A surface crowded with charged side chains is an awkward one to bind. Arginine, aspartate and glutamate are well served by water, and a binder that covers them must replace the hydrogen bonds they lose while finding enough nonpolar surface to pack against. That was the problem at this largely helical site on the sugar-specific transcriptional regulator TrmB from Halobacteria. All structures and changes in binding described here came from computation, not experiment.

The target sequence was: MSNDTAADSSSHGDREARRRWKDDRTTFQRVYDVMTGVTEPASASEVADRAACSPDGARNALTQLAELGIVDRRGSRPAEYRRNESYFEWKRVETLADDHTAAALRERLDDLLAEDADLQESFGVPDPDAVSVAPVEGGDHAAVHDRLESLSRWRTVRHDIELLQRAVSRAQARGRDETDLGASA

The starting design, an 88-residue minibinder, was: GKEEIKKFIKELEILLEKAFSGLYSFEYISQSFLSILSRAEFFLSEQEDFKEDAQEIKGIYVKFAEYPAGNLVIYLSEDVIEHLKEKL

In silico complex, binder last:
């Protein structure tokens, strides 16, 4: 079995998903979608490539997003754009509170807190920032890789806990009647 | 044997349900998916019937970082997909 066969199967599904996304979303929406996923500052040209639009189209959309405070613009040769993390964290909290009951959010939060407790025990420290992952000469590279993956998981769990705590409070403030939300589901 | 394959299929079903729920972050789902694929690749590479599928699973997973947030796209080889469908 060759990589070409696997790449062909993956490429077909990828092209179909990308085609549907392009057909269903405007240029502005696609630039917004791209910016939700970036981790590093990006130029309009880089955003255009990912959003499947012209550089001018991306620049126009990014300018509008910057005016709305959804992205931050830095520099001018070239300008770079980054997520406004405060906006996207707020948006995630609002979406969770809109889409779920406080009871469902609490159940998810409890699961994350249990996972966090397990990770604290596994690493022997209370906080991911306290973990020491020093290279061991002649050491087990697979074990180091697994430990770094677990640490990345722990940081994700900690961030999700913070957002879910805010989402529970927000859901309670909106509709203190969990029965009404459950009935609509 | 077949019990391990059923476990992997069940884990994928649960992960998809979690992804559709909207309660789980993209990062959480992505990490879980990669963990499942890594264990499935190792298990399939030890089984004579599935060695090629294990290599394809390992080779397919990489494209998620380029898609917009909120979309989860899982790529599996056609042979693995057919096998999973037959088990369900």
């Amino acid at each position: 079995m060759s990589n070409d066969t696997a790449a062909d199967s993956s490429s077909h599904g990828d092209r179909e998903a990308r085609r549907r996304w392009k057909d269903d979303r405007t240029t502005f929406q696609r630039v917004y979608d791209v910016m939700t996923g970036v981790t590093e500052p990006a130029s309009a040209s880089e955003v255009a490539d990912r959003a499947a639009c012209s550089p001018d189209g991306a620049r126009n959309a990014l300018t509008q997003l910057a005016e709305l405070g959804i992205v931050d613009r830095r520099g001018s040769r070239p300008a770079e754009y980054r997520r406004n993390e405060s906006y996207f964290e707020w948006k995630r909290v609002e979406t969770l509170a809109d889409d779920h009951t406080a009871a469902a959010l609490r159940e998810r939060l409890d699961d994350l807190l249990a996972e966090d407790a397990d990770l604290q025990e596994s690493f022997g420290v209370p906080d991911p920032d306290a973990v020491s992952v020093a290279p061991v000469e002649g050491g087990d590279h697979a074990a180091v890789h697994d430990r770094l993956e677990s640490l990345s998981r722990w940081r994700t769990v900690r961030h999700d806990i913070e957002l879910l705590q805010r989402a529970v409070s927000r859901a309670q403030a909106r509709g203190r009647d969990e029965t009404d939300l459950g009935a609509s589901a | 044997g077949k019990e391990e394959i059923k476990k992997f299929i069940k884990e994928l079903e649960i992960l998809l349900e979690k992804a559709f729920s909207g309660l789980y972050s993209f990062e959480y789902i992505s990490q879980s998916f990669l963990s499942i694929l890594s264990r499935a690749e190792f298990f399939l590479s030890e089984q004579e019937d599935f060695k090629e599928d294990a290599q394809e699973i390992k080779g397919i997973y990489v494209k998620f970082a380029e898609y917009p947030a909120g979309n989860l796209v899982i790529y599996l080889s056609e042979d693995v997909i057919e096998h999973l469908k037959e088990k369900l």

In the starting model, a binder loop running from Gly22 to Ser25 met target Arg92, His100, Arg108 and Asp160. The binder's second helix gathered Tyr28, Gln31 and Ser32 around target Arg153, while its Tyr67 and Tyr75 reached target Asp14. Each mutant was made from the best design so far, called the parent, and compared with it. Mutations always refer to the binder.

Tyr24Trp was predicted to weaken binding greatly. In the parent, this loop tyrosine lay against target Arg108, a common pairing because an aromatic ring can accommodate arginine's flat, positively charged end. Tryptophan can do so too, but the mutant could not be placed reliably on the target, so poor fit of the larger ring was only a possible explanation.

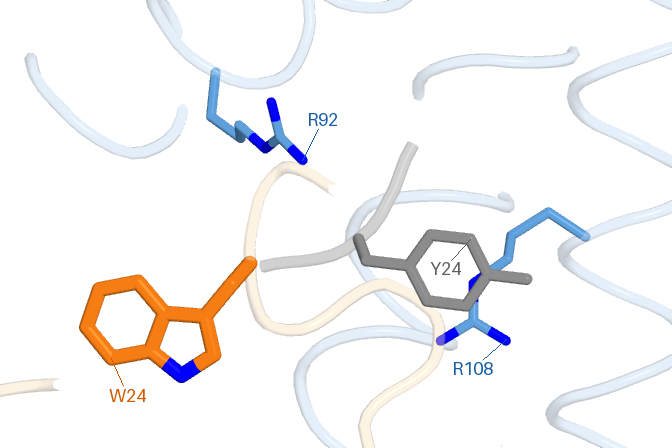
Tyr24Trp is laid onto the parent's pose near target Arg92 and Arg108, with the old side chain gray, the new one orange and target residues blue. The close-ups each come from a single predicted structure, whose polar contacts are dashed; the description keeps to bonds found in a majority of the models.

With Tyr24Phe and Ser25Thr together, predicted affinity was far lower. The first removed the hydroxyl from the ring beside target Arg108, and the second added a methyl group to a loop residue that had hydrogen-bonded to target Asp160. No dependable model of the complex emerged, and the pair alone could not show which change was responsible.

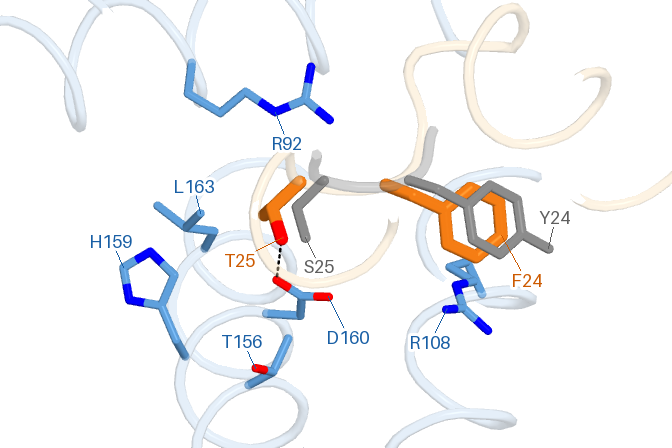
Tyr24Phe and Ser25Thr are shown with target residues including Arg92, Arg108 and Asp160.

Leu23Ile scored far below the parent. The loop leucine had rested against target His100 and Arg108, whereas the mutant's position was uncertain. Isoleucine has the same size and similar hydrophobicity but branches closer to the backbone, which suggested that side-chain shape mattered here.

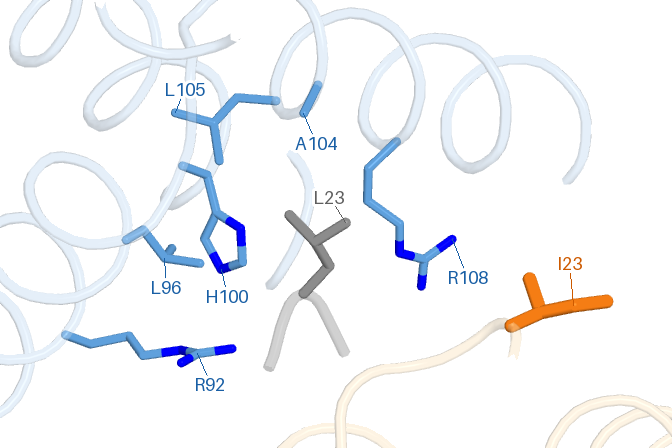
Leu23Ile is overlaid on the parent's pose among target His100, Ala104, Leu105 and Arg108.

The combination of Gly22Tyr and Tyr28Phe was predicted to be strongly deleterious. The backbone of Gly22 had hydrogen-bonded to target Arg92. Tyr28 had packed against target Leu112, Glu115, Arg153 and Val157 and hydrogen-bonded to the glutamate, which a phenylalanine side chain cannot do. Either the missing donor or the added bulk in the loop could have been costly, but there was no trustworthy pose to inspect.

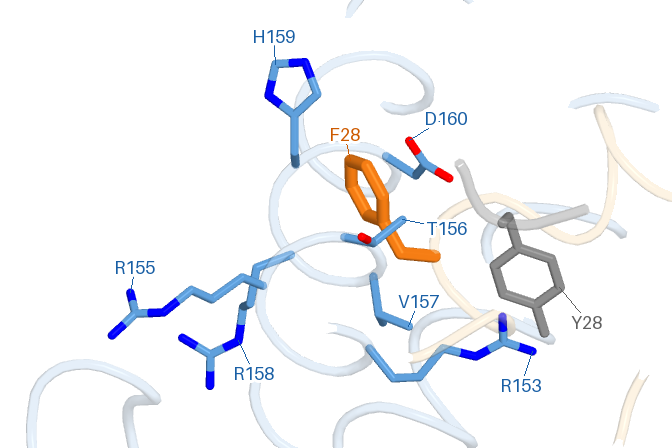
Tyr28Phe is superimposed on the parent's pose near target Arg153, Thr156, Val157 and Asp160.

Lys63Glu with Tyr67His raised predicted affinity, and this mutant became the parent. Lys63, in the third helix, had only grazed target Ser10, while Tyr67, in the following loop, had lain against target Asp14 and hydrogen-bonded to its backbone. The binder shifted, and neither new residue held a consistent contact, so the contacts did not explain the gain. A more negative binder may have suited the site's many arginines.

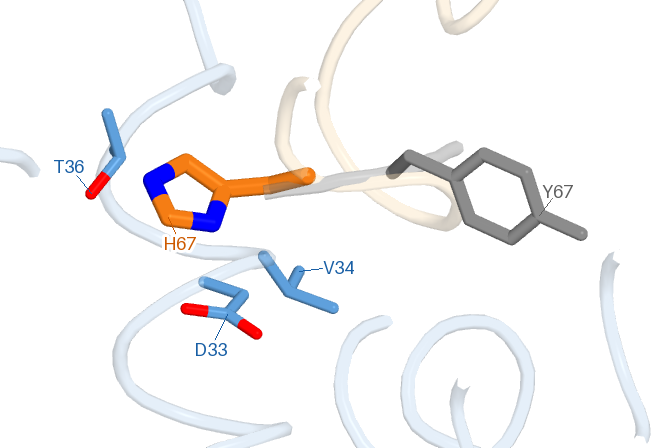
Tyr67His appears near target Asp33, Val34 and Thr36, with the old binder laid onto the new pose.

When Tyr24Phe was tried alone, predicted affinity fell steeply. The tyrosine had still been leaning on target Arg108, and the mutant had no well-defined placement. Losing the hydroxyl was therefore enough to do harm in this parent, although no hydrogen bond from it to the target had been seen. Given the tryptophan result, the position seemed to need both the size and the polar tip of tyrosine.

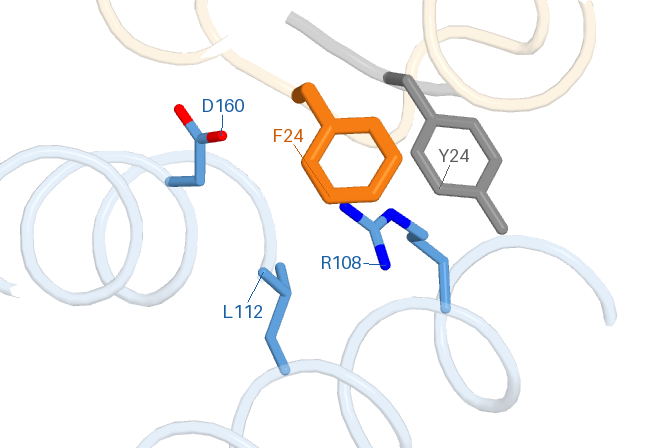
Tyr24Phe is laid onto the parent's pose beside target Arg108, Leu112 and Asp160.

Gln31Trp plus Ala69Gln was predicted to weaken binding severely. From the second helix, Gln31 had hydrogen-bonded to target Ser152, Arg153 and Thr156, while Ala69, in a loop, touched target Trp21. A glutamine amide both donates and accepts hydrogen bonds, and a bulky indole could hardly reproduce that network. This was a plausible cause, though the second mutation and the lack of a reliable pose left it unproven.

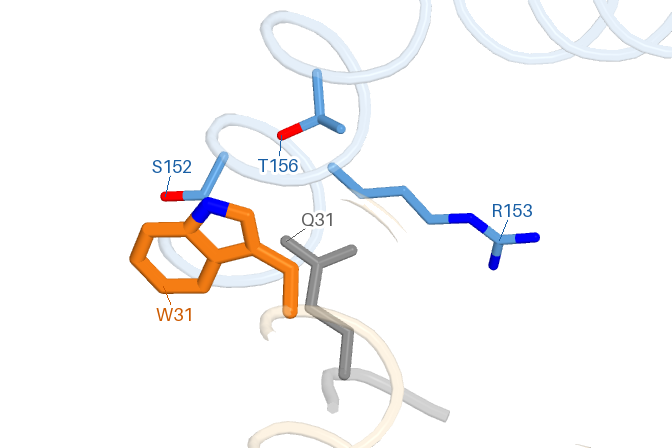
Gln31Trp is shown with target Ser152, Arg153 and Thr156.

Gly22Asn with Pro68Thr was predicted to be roughly neutral, so the parent was kept. Despite a shift in pose, Asn22 preserved the backbone hydrogen bond to target Arg92, and neither proline nor threonine at loop position 68 made a lasting contact. A bond made through the backbone can survive a change of side chain, provided the replacement fits.

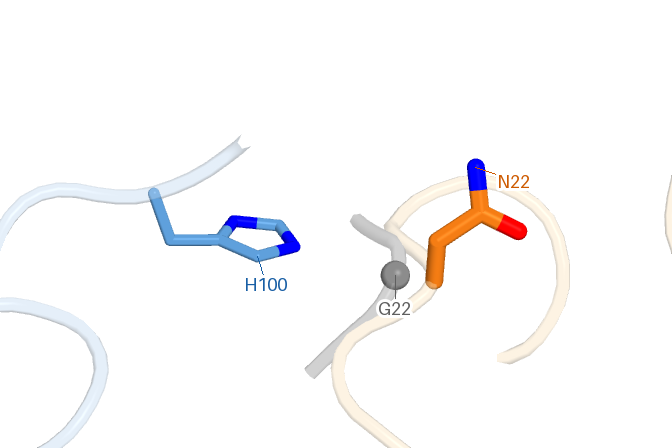
Gly22Asn is shown near target His100.

The mutant carrying Glu27Ile and Gln31Ile scored far below the parent. Both positions lay in the second helix, where Glu27 had brushed target Thr156 and Gln31 had held its polar network. Isoleucine side chains form no hydrogen bonds, so they may have left the target's polar groups without partners, but the modelled complex was too uncertain to tell.

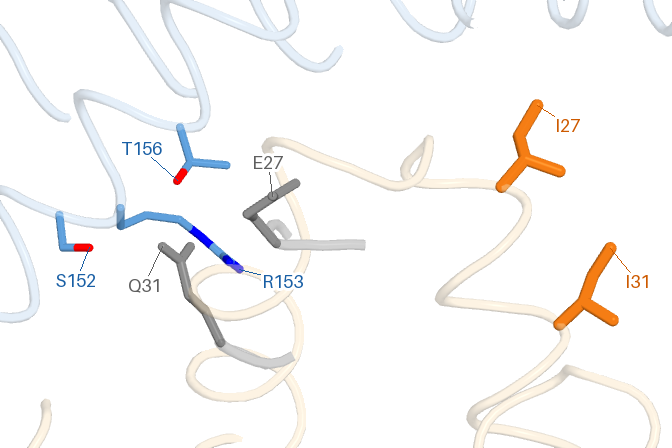
Glu27Ile and Gln31Ile are overlaid on the parent's pose beside target Ser152, Arg153 and Thr156.

Predicted affinity was much lower with Glu63Gly. The pose moved, yet neither residue engaged the target steadily, so direct contacts offered no explanation. Glycine tends to destabilize helices and may have loosened the third one, and the loss of a negative charge could also have mattered.

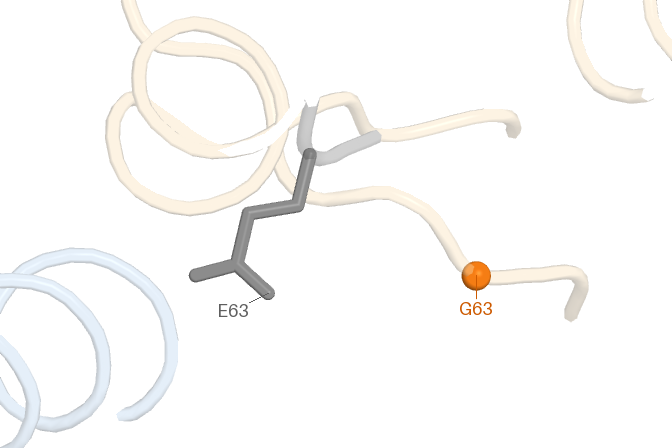
Glu63Gly is shown with the old binder laid onto the new pose and no target residue close enough to draw.

Phe8Leu and Asp79Ser together left predicted affinity about the same and were not carried forward. These positions, in the first and fourth helices, had no persistent contact with the target before or after, although the binder shifted. Their lack of a role at this interface probably explained the tolerance.

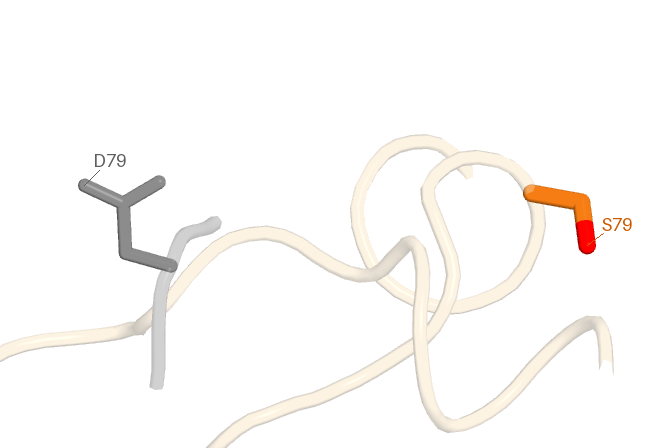
Asp79Ser is shown with the old binder laid onto the new pose and no target residue within drawing range.

Asn71Thr scored about level with the parent, which was retained. The loop asparagine's marginal contact with target Thr36 disappeared. As the pose adjusted, binder Glu27 settled against target Thr156, and binder Glu66 gained a backbone hydrogen bond to target Arg83 and packing against target Lys91. New contacts in a model did not necessarily mean higher predicted affinity.

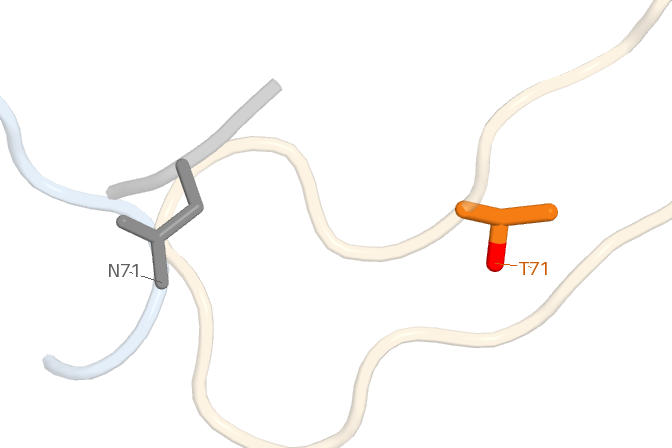
Asn71Thr is shown with the old binder superimposed on the new pose and no target residue near enough to include.

Glu27Gln was predicted to be highly deleterious. The glutamate's glancing contact with target Thr156 could not account for so large an effect, and the mutant gave no reliable pose. Because glutamine keeps nearly the same shape while losing the charge, the negative charge was the likeliest thing that mattered.

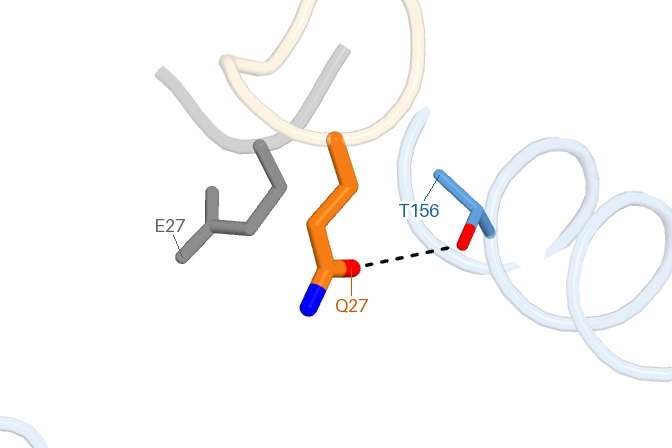
Glu27Gln is shown beside target Thr156.

Leu23Tyr, Tyr28Trp and Pro68Asp together were predicted to strengthen binding, and all three passed into the new parent. Tyr23 kept leucine's packing against target His100 and Arg108, extended it to Ala104 and Leu105, and hydrogen-bonded to His100 and, through its backbone, to Arg92. Trp28 packed less widely than tyrosine but retained target Arg153 and the hydrogen bond to Glu115, for which its indole NH was a suitable donor. The backbone of Asp68 bonded to target Arg50.

The pose also shifted, giving binder Glu27 a salt bridge with target Arg83, binder Tyr61 a hydrogen bond to target Glu149, and binder Ala69 a contact with target Asp33. With so much changing at once, no single mutation could be credited.

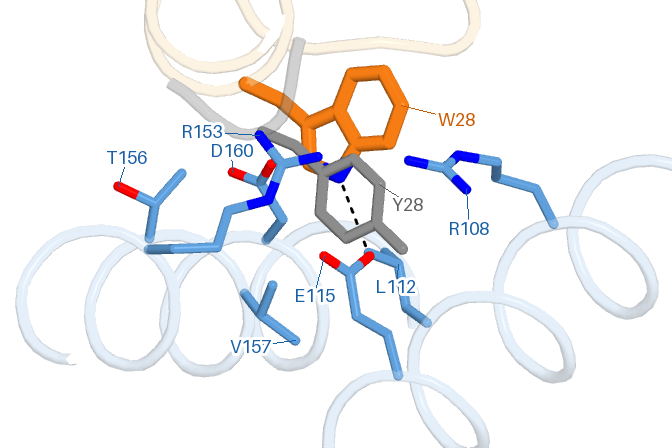
Tyr28Trp is shown among target residues including Leu112, Glu115, Arg153 and Val157.

Predicted affinity rose with Asp79Trp, which was carried forward. By now the fourth helix lay against the target, where Asp79 had contacted target Ala17, hydrogen-bonded to its backbone and formed a salt bridge with Arg20. Tryptophan instead rested on target Gly13 and Glu16. Glycine leaves a helix's backbone exposed, and a broad, flat ring may have covered that patch well. Meanwhile, binder Glu82 replaced Glu78 as a salt-bridge partner of target Arg20, and binder Asn71 gained contact with target Arg25.

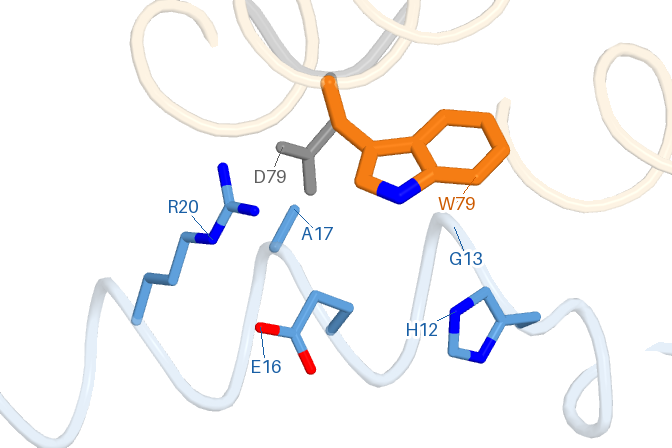
Asp79Trp is shown with target His12, Gly13, Glu16, Ala17 and Arg20.

Ile60Val combined with Leu72Asp scored far below the parent. Ile60, in the third helix, had packed against target Gly13 and Asp14, which the shorter valine no longer reached consistently. Leu72, in the fourth, had lain against target Arg18 and Trp21, which aspartate scarcely met. Binder Phe26, Ala69 and Asn71 also lost packing. Both mutations removed nonpolar surface, and placing an acid near an arginine apparently did not compensate.

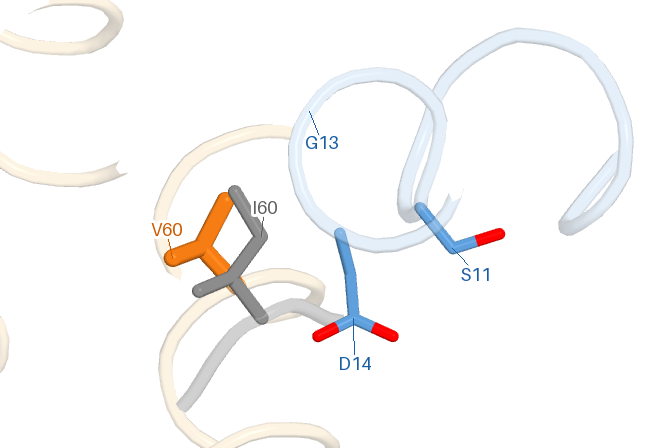
Ile60Val is shown beside target Ser11, Gly13 and Asp14.

With Gly22Trp, Glu56Gln and Asn71Glu, predicted affinity fell sharply. The binder adopted a different pose, in which Trp22 lay against target Glu85 and the backbone bond to Arg92 was gone. Glu56, in the third helix, had hydrogen-bonded to target Ser11 and the backbone of His12 and Gly13, but glutamine kept none of this. Glu71 exchanged asparagine's contacts with target Arg25 and Asp33 for salt bridges to Arg18 and Arg50 and packing against Val34. The new charge pairs seemed a poor trade for the lost hydrogen bonds, although the individual effects could not be separated.

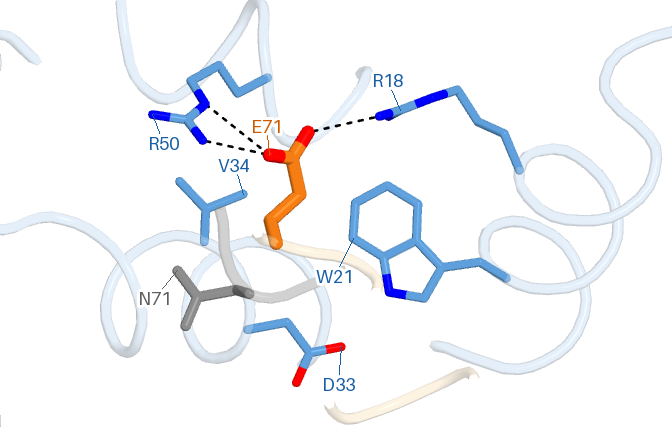
Asn71Glu appears among target Arg18, Trp21, Asp33, Val34 and Arg50, with the old binder laid onto the new pose.

Tyr23Leu and Asp68Pro, both returns to the starting residues, were together predicted to be beneficial and were kept. Leu23 gave up tyrosine's hydrogen bond to target His100 and its reach to Ala104 and Leu105, but still packed against His100 and Arg108, and its backbone now bonded to Arg108 as well as Arg92. Pro68 sat against target Gly37, which aspartate had only skimmed, and may have stiffened its loop. The result suggested that Tyr28Trp had been the useful part of the earlier triple mutant, though it was never tested alone.

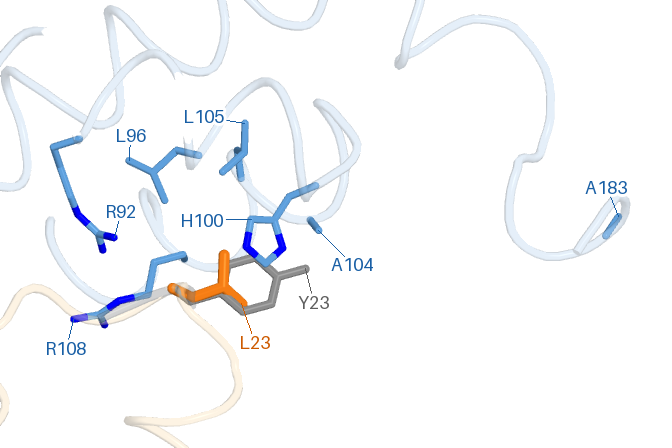
Tyr23Leu is shown among target residues including Arg92, His100, Ala104, Leu105 and Arg108.

This mutant was the best design overall, with far higher predicted affinity than the start and a confidently modelled interface. It carried Tyr28Trp, Lys63Glu, Tyr67His and Asp79Trp, and its sequence was: GKEEIKKFIKELEILLEKAFSGLYSFEWISQSFLSILSRAEFFLSEQEDFKEDAQEIKGIYVEFAEHPAGNLVIYLSEWVIEHLKEKL

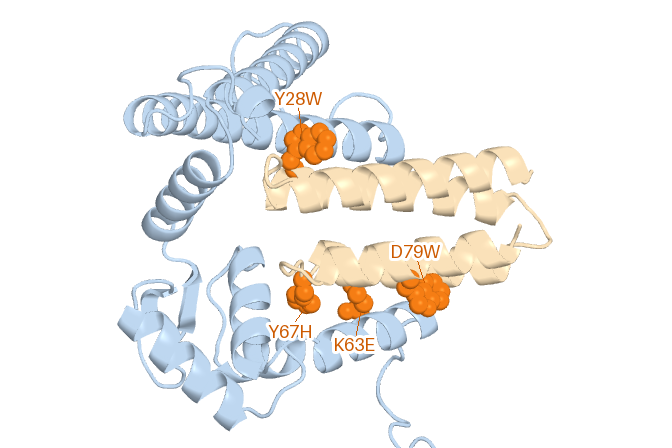
The final complex is shown with the target pale blue, the binder pale orange and the side chains that differ from the start as orange spheres.

The predictions favored a binder whose loop at positions 22 to 25 fitted closely against target Arg92, His100, Arg108 and Asp160. That meant a small residue at 22, leucine at 23, tyrosine at 24 and, in every parent, serine at 25. In the second helix, they favored an acid at 27 within reach of target Arg83, an aromatic hydrogen-bond donor at 28 for target Glu115 and Arg153, and glutamine at 31 for target Ser152, Arg153 and Thr156.

Against the target's N-terminal region, the favored binder offered Glu56 for hydrogen bonding, Ile60, Leu72, Tyr75 and Trp79 for packing, and Glu82 for a salt bridge to target Arg20. Its His67, Pro68 and Asn71 met target Arg50, Gly37 and Asp33, respectively. Glutamate was preferred to glycine at 63, even though it ended up near the like charge of target Asp14.

The changes to avoid, by these predictions, included such apparently mild ones as isoleucine at 23, another aromatic residue at 24 and glutamine at 27. Large rings at 22, nonpolar replacements at 31 and reduced hydrophobic surface at 60 and 72 were also disfavored, though that evidence came only from combined mutations.